# A nanobody on a fungal expansin-like protein

The surface this nanobody covers combines a short strand, neighboring loops and two proline-bearing stretches of helix. It offers aromatic and proline rings for packing, backbone for hydrogen bonding, and a few acidic side chains. It belongs to an expansin-like EG45 domain-containing protein from Leotiomycetes.

Target sequence: MHLSTTLSFAAATLPLAYGAILAERATSARATWYGGTNAGACSFNGYTRPSGVYGAALGLNLYGKAAQCGACVSITNGSGKKIIAMVVDECPSGCAGKTFDLFPDGFAALANPSAGEIDISWDYVTCPVTGPFKLRTKSGSSQHWFAIQVYNANQAITKVEISADGSSWTSASRETYNYWLLPSGTNGATTVQVRVTAKSGKSIVTKNVSVAEGSTATAESNF

Starting nanobody: QVQLQESGGGLVQPGGSLTLSCAASGYPFEDLLIGWFRQAPGKENEGVAAIAVGYGITTYADSVKGRFTISRDNAKDTVYLRMNSLKPEDTAIYYCASIRSGLLKRRYADYWGQGTQVTVSS

Predicted structure:
Amino acid sequence: MHLSTTLSFAAATLPLAYGAILAERATSARATWYGGTNAGACSFNGYTRPSGVYGAALGLNLYGKAAQCGACVSITNGSGKKIIAMVVDECPSGCAGKTFDLFPDGFAALANPSAGEIDISWDYVTCPVTGPFKLRTKSGSSQHWFAIQVYNANQAITKVEISADGSSWTSASRETYNYWLLPSGTNGATTVQVRVTAKSGKSIVTKNVSVAEGSTATAESNF
Amino acid sequence: QVQLQESGGGLVQPGGSLTLSCAASGYPFEDLLIGWFRQAPGKENEGVAAIAVGYGITTYADSVKGRFTISRDNAKDTVYLRMNSLKPEDTAIYYCASIRSGLLKRRYADYWGQGTQVTVSS
């Protein structure tokens, strides 16, 4: 996507293309660091991020009730050094005026940890995961109260729908701890189909998903 | 809730050395970010050093860089502050704290030990 150098009469504002587009694609922000783990607000306990992808907490105004959990970002420091990080946590009070609180190793890759806080630019990127996304049911999940998490997805997830028969679909509600809930359960079904929709609008159905707690399922692919 | 216990303080001459210990319990040790802070009479509490235990990544206040080293022993759930080339101005009560930020500020410290006195005098 380029802006042409079509200057209307002497308009020297034309590298406009980069100016406007860069402002929309890369966002200036601040980053700090903290002692984060994958057991943060996105509930990714036991999940190993892809090699080379760091962990990050997202500022409260962007966390959006887990909406960005599992999304990847490219973060660039003032000298042009870049990392990719995955949103695994929320940063409510420690992130006043900041967008990211990075895991220590991610921050160390961008700056000396004694700097404490740095200027960055950032944008969402596709996560460099391999293989299909996966599903897991929460402790306490059953046909009477169903809760499921999507993990290892290469994009943020925007919708999860549940069906016992493959034709009638019910939307689950996303909780701030990054599980998708049917609080009234699955109407007697002990296995269901799960339709996951990514930020791009693509959907993938996974069949034969057990509703029982501690269950896992593997999708056919990623998005 | 994390519980922290300092030890190793004492009286030392200028130029001398001490090592402080901070034993942690009640929370997974490798998930902690532990900082040392000090309080001298009539002065503000100041951050000294911190370590992200699981990563081994450290930060230091400018006043102690090159003289102090923070480290950990995961087998003993203990963080150490080795203090070399001690000066009278290092005299203070030293506290370890569980902190939520790599910024060495008191306001980011959630849980505190009880403190250990370090006195540097001739």
């Amino acid at each position: 996507m380029h802006l042409s150098t079509t200057l209307s009469f002497a308009a020297a504002t034309l590298p406009l293309a980069y100016g406007a587009i860069l402002a929309e694609r890369a966002t200036s922000a601040r980053a700090t660091w903290y002692g984060g783990t994958n057991a943060g607000a996105c509930s990714f306990n036991g999940y190993t991020r892809p090699s080379g992808v760091y962990g990050a907490a997202l500022g409260l105004n962007l966390y959006g009730k887990a909406a960005q959990c599992g999304a990847c970002v490219s973060i660039t420091n003032g000298s042009g050094k870049k990392i990719i990080a995955m949103v695994v946590d929320e940063c409510p009070s420690g992130c006043a005026g900041k967008t990211f609180d990075l895991f220590p190793d991610g921050f160390a890759a961008l700056a000396n940890p004694s700097a404490g806080e740095i200027d960055i630019s950032w944008d969402y990127v596709t996560c460099p995961v391999t293989g299909p996304f996966k599903l897991r049911t929460k402790s306490g999940s059953s046909q009477h109260w169903f809760a499921i998490q999507v993990y290892n997805a290469n994009q943020a997830i925007t919708k999860v729908e549940i069906s016992a028969d493959g034709s009638s679909w019910t939307s689950a509600s996303r909780e701030t701890y990054n599980y998708w809930l049917l609080p009234s359960g699955t109407n007697g079904a002990t296995t269901v189909q799960v339709r996951v929709t990514a930020k791009s609008g693509k959907s993938i159905v996974t069949k034969n998903v057990s509703v029982a707690e501690g269950s896992t399922a593997t999708a056919e692919s990623n998005f | 809730q994390v519980q922290l216990q300092e030890s190793g303080g004492g009286l030392v001459q200028p130029g001398g050395s001490l090592t402080l210990s901070c034993a942690a319990s009640g929370y997974p040790f490798e998930d902690l970010l532990i900082g040392w802070f000090r309080q001298a009479p009539g002065k503000e509490n100041e951050g000294v050093a911190a370590i992200a235990v699981g990563y081994g990544i450290t930060t230091y206040a400018d006043s102690v860089k090159g003289r102090f080293t923070i480290s950990r022993d995961n087998a003993k759930d203990t963080v150490y502050l080795r203090m070399n080339s001690l000066k009278p101005e290092d005299t203070a009560i030293y506290y370890c704290a569980s902190i939520r930020s790599g910024l060495l500020k008191r306001r980011y410290a959630d849980y505190w030990g009880q403190g250990t006195q370090v006195t540097v005098s001739s």

Residues are numbered sequentially along each chain, without an antibody numbering scheme. However reasonable they look, all structures and binding effects here are computed, and none is measured.

At the start, the binder's CDR1 rests on target Trp33 and Tyr34. CDR2 spans the helices at target Pro104 and Pro113, while the backbone of framework Tyr60 hydrogen-bonds to target Ser114. CDR3 runs alongside target Thr32 and Trp33. Each step edits the binder and is compared with the running best, initially this design.

## The nonpolar contacts of CDR1 and CDR2

Step 1 combines Leu33→Phe in CDR1, Ile57→Leu in CDR2, and Ser101→Asp and Leu103→Val in CDR3, and it ranks far worse. Beforehand, binder Leu33 lies against target Trp33 and Tyr34, and Ile57 against target Pro104, Asp105 and Pro113. Binder Leu103 meets target Thr32 and Gly116, while Ser101 is peripheral. The variant has no reliable placement, so a disturbed nonpolar fit is only a possible cause. The starting design stays.

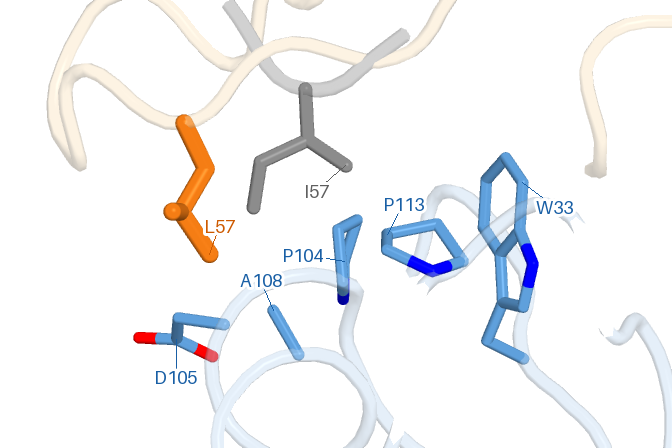
Ile57→Leu near target Trp33, Pro104, Asp105 and Pro113, with the old side chain gray, the new one orange and target residues blue. Dashes in these pictures mark polar contacts in a single prediction; the discussion ignores those that don't recur across predictions.

Step 2 makes Tyr55→Phe, Thr58→Met and Thr59→Ser in CDR2, with Tyr108→Thr in CDR3, and computed binding goes up. Binder Phe55 still covers target Pro104 and Asp105, but lacks the tyrosine's hydrogen bond to the backbone of target Gly36. Binder Ser59 gives up contact with target Trp33 and a hydrogen bond to Ser114, settling against Pro113 and Ser114. Binder positions 58 and 108 hardly engage the target before or after. The lost bonds appear dispensable, though the contacts do not explain the gain. All four edits enter the running best.

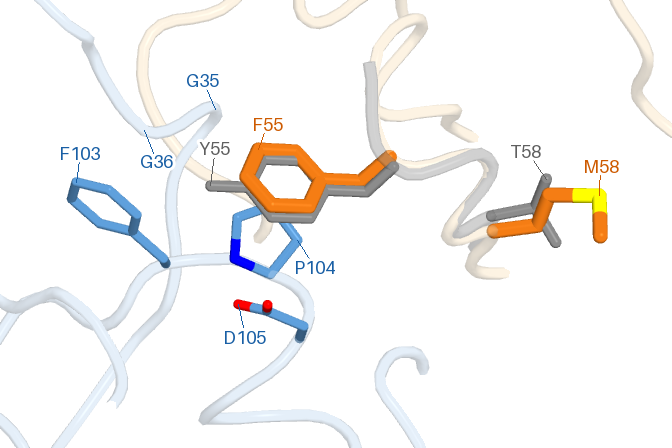
Tyr55→Phe and Thr58→Met, with target Gly35, Gly36, Phe103, Pro104 and Asp105.

With Leu33→Phe and Phe55→Asn, step 3 ranks far worse and is discarded. Binder Leu33 had fitted against target Trp33, Tyr34 and Gly35, and Phe55 against target Pro104 and Asp105. No dependable pose remains. A rigid ring may crowd the first site, and a small amide may be a poor substitute for the aromatic face over the proline.

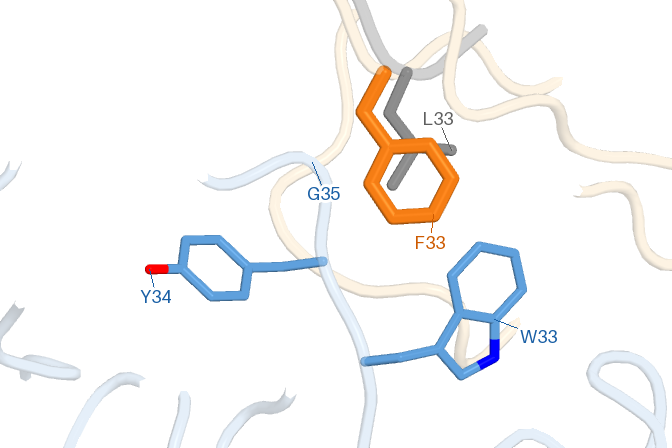
Leu33→Phe beside target Trp33, Tyr34 and Gly35.

Step 4 pairs Ile57→Ser with Arg100→Asn in CDR3, and computed binding goes down sharply. Binder Ile57 had bridged target Pro104 and Pro113, whereas Arg100 only grazed target Tyr34. The variant cannot be placed with confidence and is dropped. Losing the hydrocarbon between the prolines is the likelier cause, although the edits are not separated.

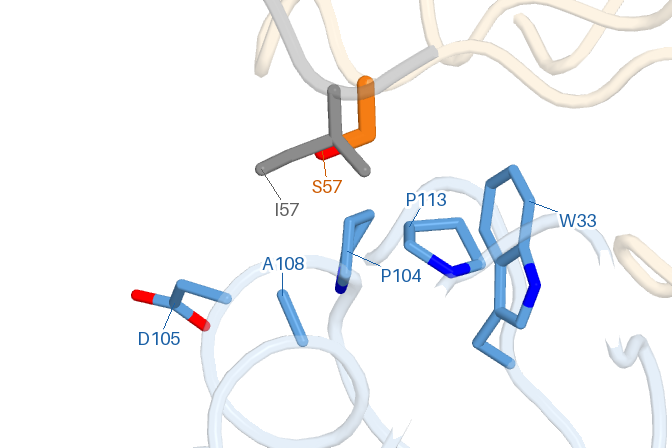
Ile57→Ser among target Trp33, Pro104, Ala108 and Pro113.

## CDR2 and the target's helices

The CDR2 edits of step 5, Ala52→Ser, Phe55→Tyr, Ile57→Val and Ser59→Thr, are expected to hurt greatly. Binder Ser52 touches target Pro104 as alanine did, and Tyr55 keeps the phenylalanine's partners. Binder Val57 and Thr59 both gain target Trp33, and Thr59 hydrogen-bonds to target Ser114. These added contacts do not account for the decline. Burying hydroxyls near a proline ring may carry a cost. None of the edits is kept.

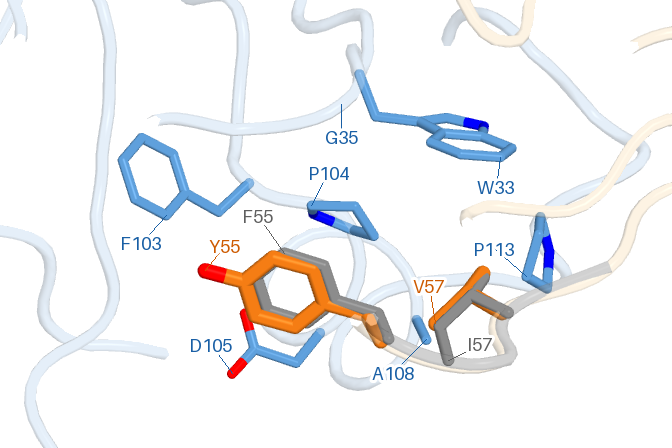
Ile57→Val and Phe55→Tyr, with target Trp33, Phe103, Pro104, Asp105 and Pro113.

Step 6 introduces Phe55→Trp and, in CDR3, Gly102→Phe; it ranks far worse, leaving the running best unchanged. Binder Phe55 had covered target Pro104 and Asp105, and Gly102 had made a backbone-to-backbone hydrogen bond with target Trp33. The modelled pose is now uncertain. Glycine lets two backbones approach closely, which a phenyl ring could prevent, but the larger ring at 55 may also interfere.

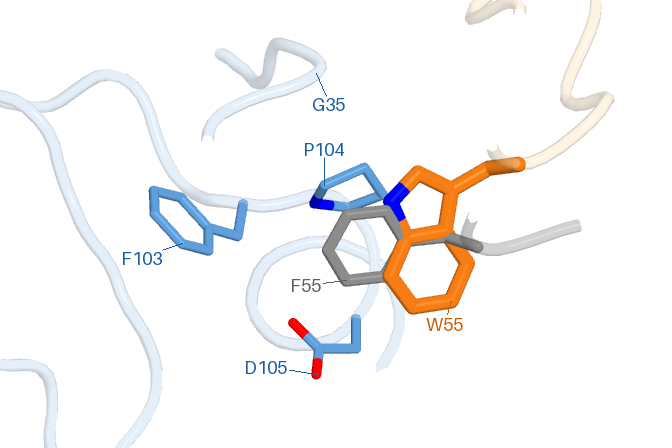
Phe55→Trp near target Gly35, Phe103, Pro104 and Asp105.

In step 7, Ile57→Val and Ser59→Thr come alone, and computed binding goes down. Both binder residues keep their earlier partners and add target Trp33, while Thr59 hydrogen-bonds to target Ser114 and the backbone of Pro113. Extra hydrogen bonds evidently need not improve a design, and valine may fill the space between the prolines less well. The pair is dropped. The steeper fall in step 5 suggests that Ser52, Tyr55 or both add a penalty.

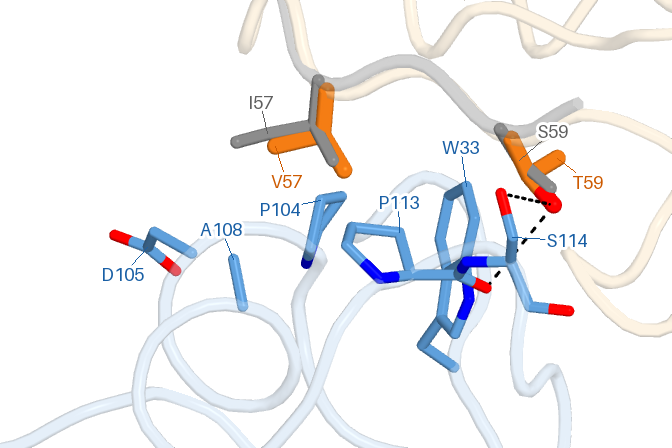
Ile57→Val and Ser59→Thr, with target Trp33, Pro104, Pro113 and Ser114.

## The target's strand and acidic edge

Step 8 brings Ala52→Lys together with Ser101→Glu, Gly102→Asn and Leu103→Arg, a set expected to hurt badly. Previously, binder Ala52 sat against target Pro104, Ser101 and Gly102 hydrogen-bonded to the backbone of target Trp33, and Leu103 touched target Gly116. No convincing complex emerges, perhaps because longer polar side chains cannot fit these close approaches. The set is rejected.

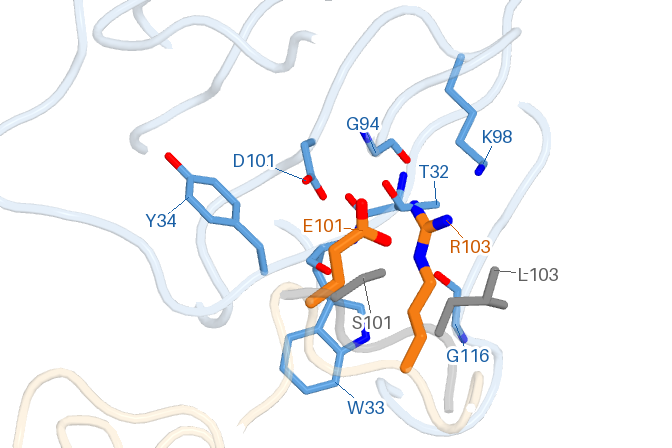
Leu103→Arg and Ser101→Glu, overlaid on the earlier design's pose near target Thr32, Trp33, Tyr34 and Gly116.

Leu33→Pro and Ile57→Met make up step 9, which ranks far worse and is set aside. The binder's leucine had covered target Trp33 through Gly35, and its isoleucine both prolines; afterwards the pose is unresolved. The replacements are nonpolar too, so shape may matter: proline constrains the backbone, and methionine is unbranched and flexible.

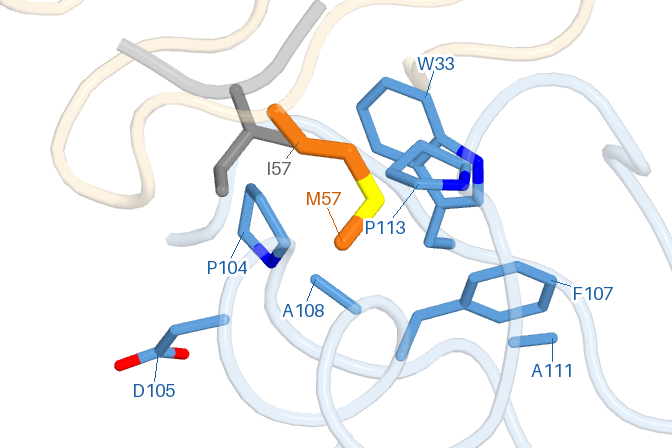
Ile57→Met, overlaid on the earlier design's pose beside target Trp33, Pro104, Phe107 and Pro113.

Step 10 changes CDR3 with Arg100→His and Leu103→Asp, which together are expected to help. Binder His100 remains marginal, brushing target Tyr34 and Gly35. Binder Asp103 keeps the leucine's contact with target Gly116 but approaches target Glu117, normally an unfavorable pairing of like charges. In this model, binder Arg106 forms a salt bridge with Glu117, which may offset the repulsion. Neither edit can be credited alone, and both join the running best.

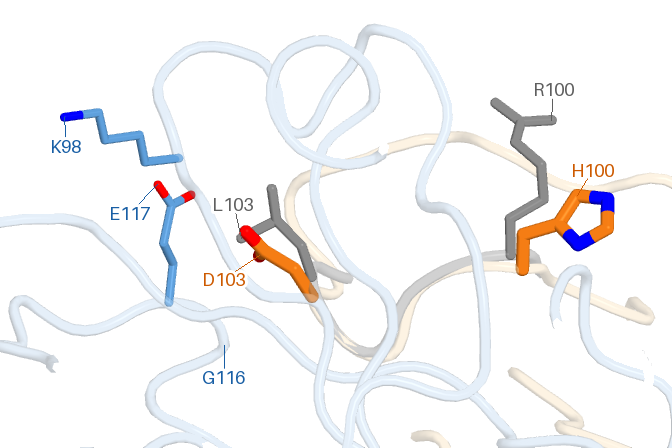
Leu103→Asp and Arg100→His, with target Lys98, Gly116 and Glu117.

For step 11, the edits are Ile57→Tyr, His100→Val, Asp103→Gln and Arg106→Asn, and computed binding goes down steeply. No trustworthy pose is found. Glutamine removes the like charge near target Glu117, but asparagine removes the salt bridge to it. Tyrosine may also be too large for the space binder Ile57 occupies among target Trp33, Pro104 and Pro113. The running best stands.

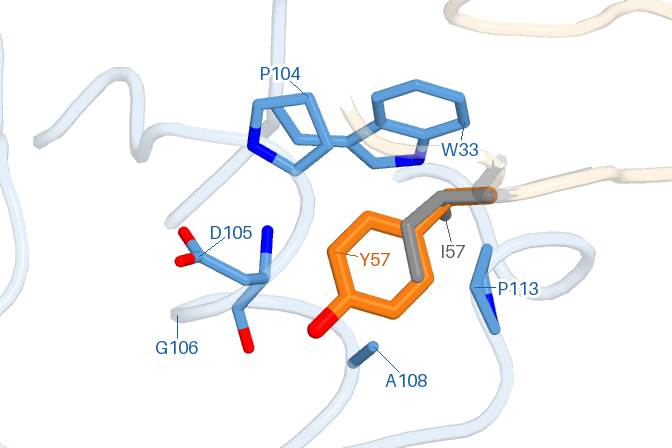
Ile57→Tyr, overlaid on the earlier design's pose among target Trp33, Pro104, Ala108 and Pro113.

## The surface shared by the three loops

Step 12 applies Leu33→Met, Phe55→Pro, Ser59→Ile and Ser101→Gly, and the variant ranks far worse. It has no secure placement and is not retained. Proline removes the binder ring lying against target Phe103, Pro104 and Asp105, while isoleucine adds bulk where serine met target Pro113 and Ser114. Either could explain the result, though the other edits may contribute.

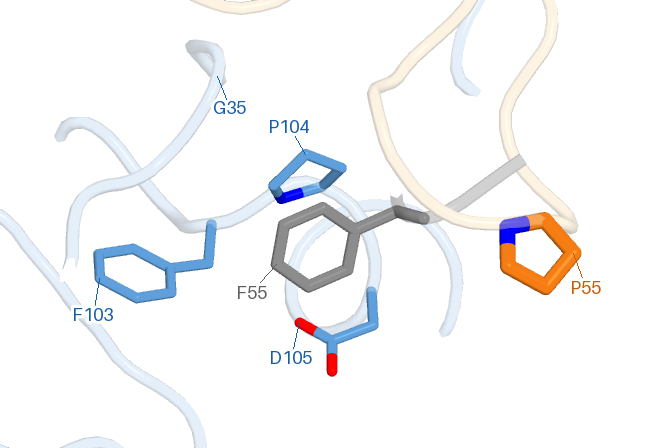
Phe55→Pro, overlaid on the earlier design's pose near target Phe103, Pro104 and Asp105.

Leu33→Phe, Met58→Tyr, Ser59→Leu and His100→Phe, tried in step 13, are expected to hurt severely. The pose becomes indeterminate, and the edits are dropped. Binder Met58 and His100 had only skimmed the target, so suspicion falls on the added bulk at 33, against target Trp33 and Tyr34, and at 59, against target Pro113 and Ser114. Phe33 has fared poorly each time, though always with other edits.

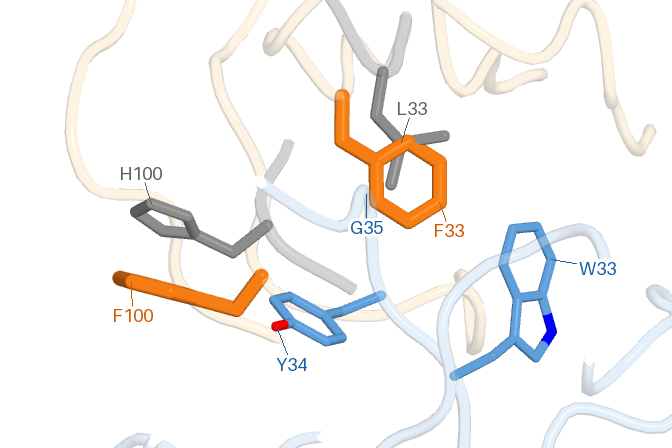
Leu33→Phe and His100→Phe beside target Trp33, Tyr34 and Gly35.

Step 14 combines Leu33→Met with the reversions Ser59→Thr, His100→Arg and Asp103→Leu; computed binding goes down a long way. Binder Met33 keeps the leucine's partners, and Arg100 stays peripheral. Binder Thr59 regains target Trp33 and its hydrogen bond to Ser114, and Leu103 regains target Thr32. Elsewhere, binder Arg107 comes near the like-charged target Lys98. That repulsion may contribute, but the contacts explain little of so large a loss. Nothing is carried forward.

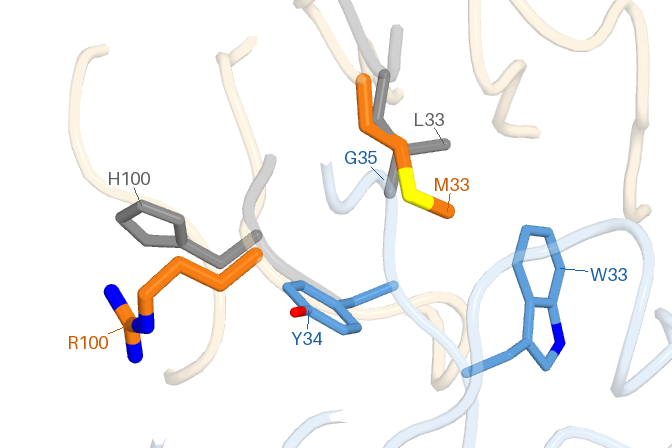
Leu33→Met and His100→Arg, with target Trp33, Tyr34 and Gly35.

With Phe55→Gly, Ile57→Gly, Asp103→Tyr and Arg106→Ile, step 15 ranks far worse and is discarded. The glycines strip away the binder side chains covering the target's prolines, tyrosine adds bulk by target Gly116, and isoleucine cannot form a salt bridge with target Glu117. These changes together plausibly explain why no clear pose is predicted.

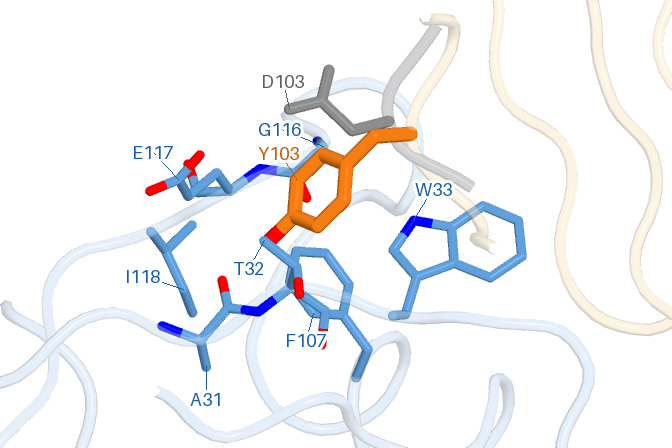
Asp103→Tyr, overlaid on the earlier design's pose near target Thr32, Trp33, Gly116 and Glu117.

## The whole interface

The best design overall comes from step 10 and carries Tyr55→Phe, Thr58→Met, Thr59→Ser, Arg100→His, Leu103→Asp and Tyr108→Thr. It ranks far better than the start, and its interface is predicted with confidence.

Final nanobody: QVQLQESGGGLVQPGGSLTLSCAASGYPFEDLLIGWFRQAPGKENEGVAAIAVGFGIMSYADSVKGRFTISRDNAKDTVYLRMNSLKPEDTAIYYCASIHSGDLKRRTADYWGQGTQVTVSS

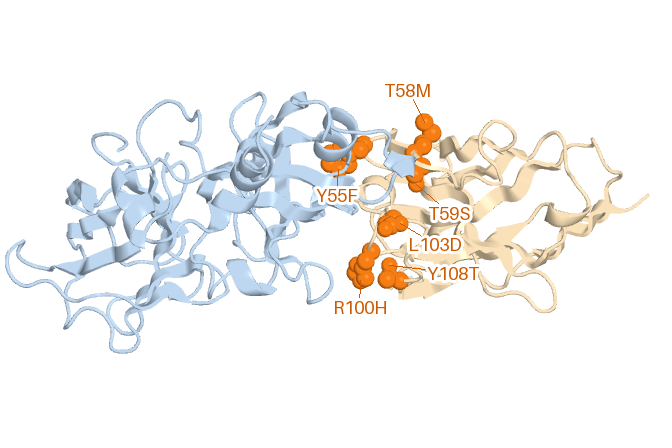
The final complex, with the target pale blue, the binder pale orange and side chains that differ from the start as orange spheres.

The predictions favor closely fitted nonpolar side chains at the center of the binder: Leu33 against target Trp33 and Tyr34, small Ala52 and aromatic Phe55 on target Pro104, and branched Ile57 between target Pro104 and Pro113. Around these, they favor a small serine at binder position 59, and backbone hydrogen bonds from binder Tyr60 to target Ser114 and from Gly102 to target Trp33. At the acidic edge, they favor binder Arg106 paired with target Glu117, alongside Asp103 and His100.

Because the edits come in groups, these preferences are inferences. The predictions argue against added bulk at binder positions 33, 59 and 102, against reshaping or removing the side chains at 55 and 57, and against giving up a snug fit merely to gain hydrogen bonds.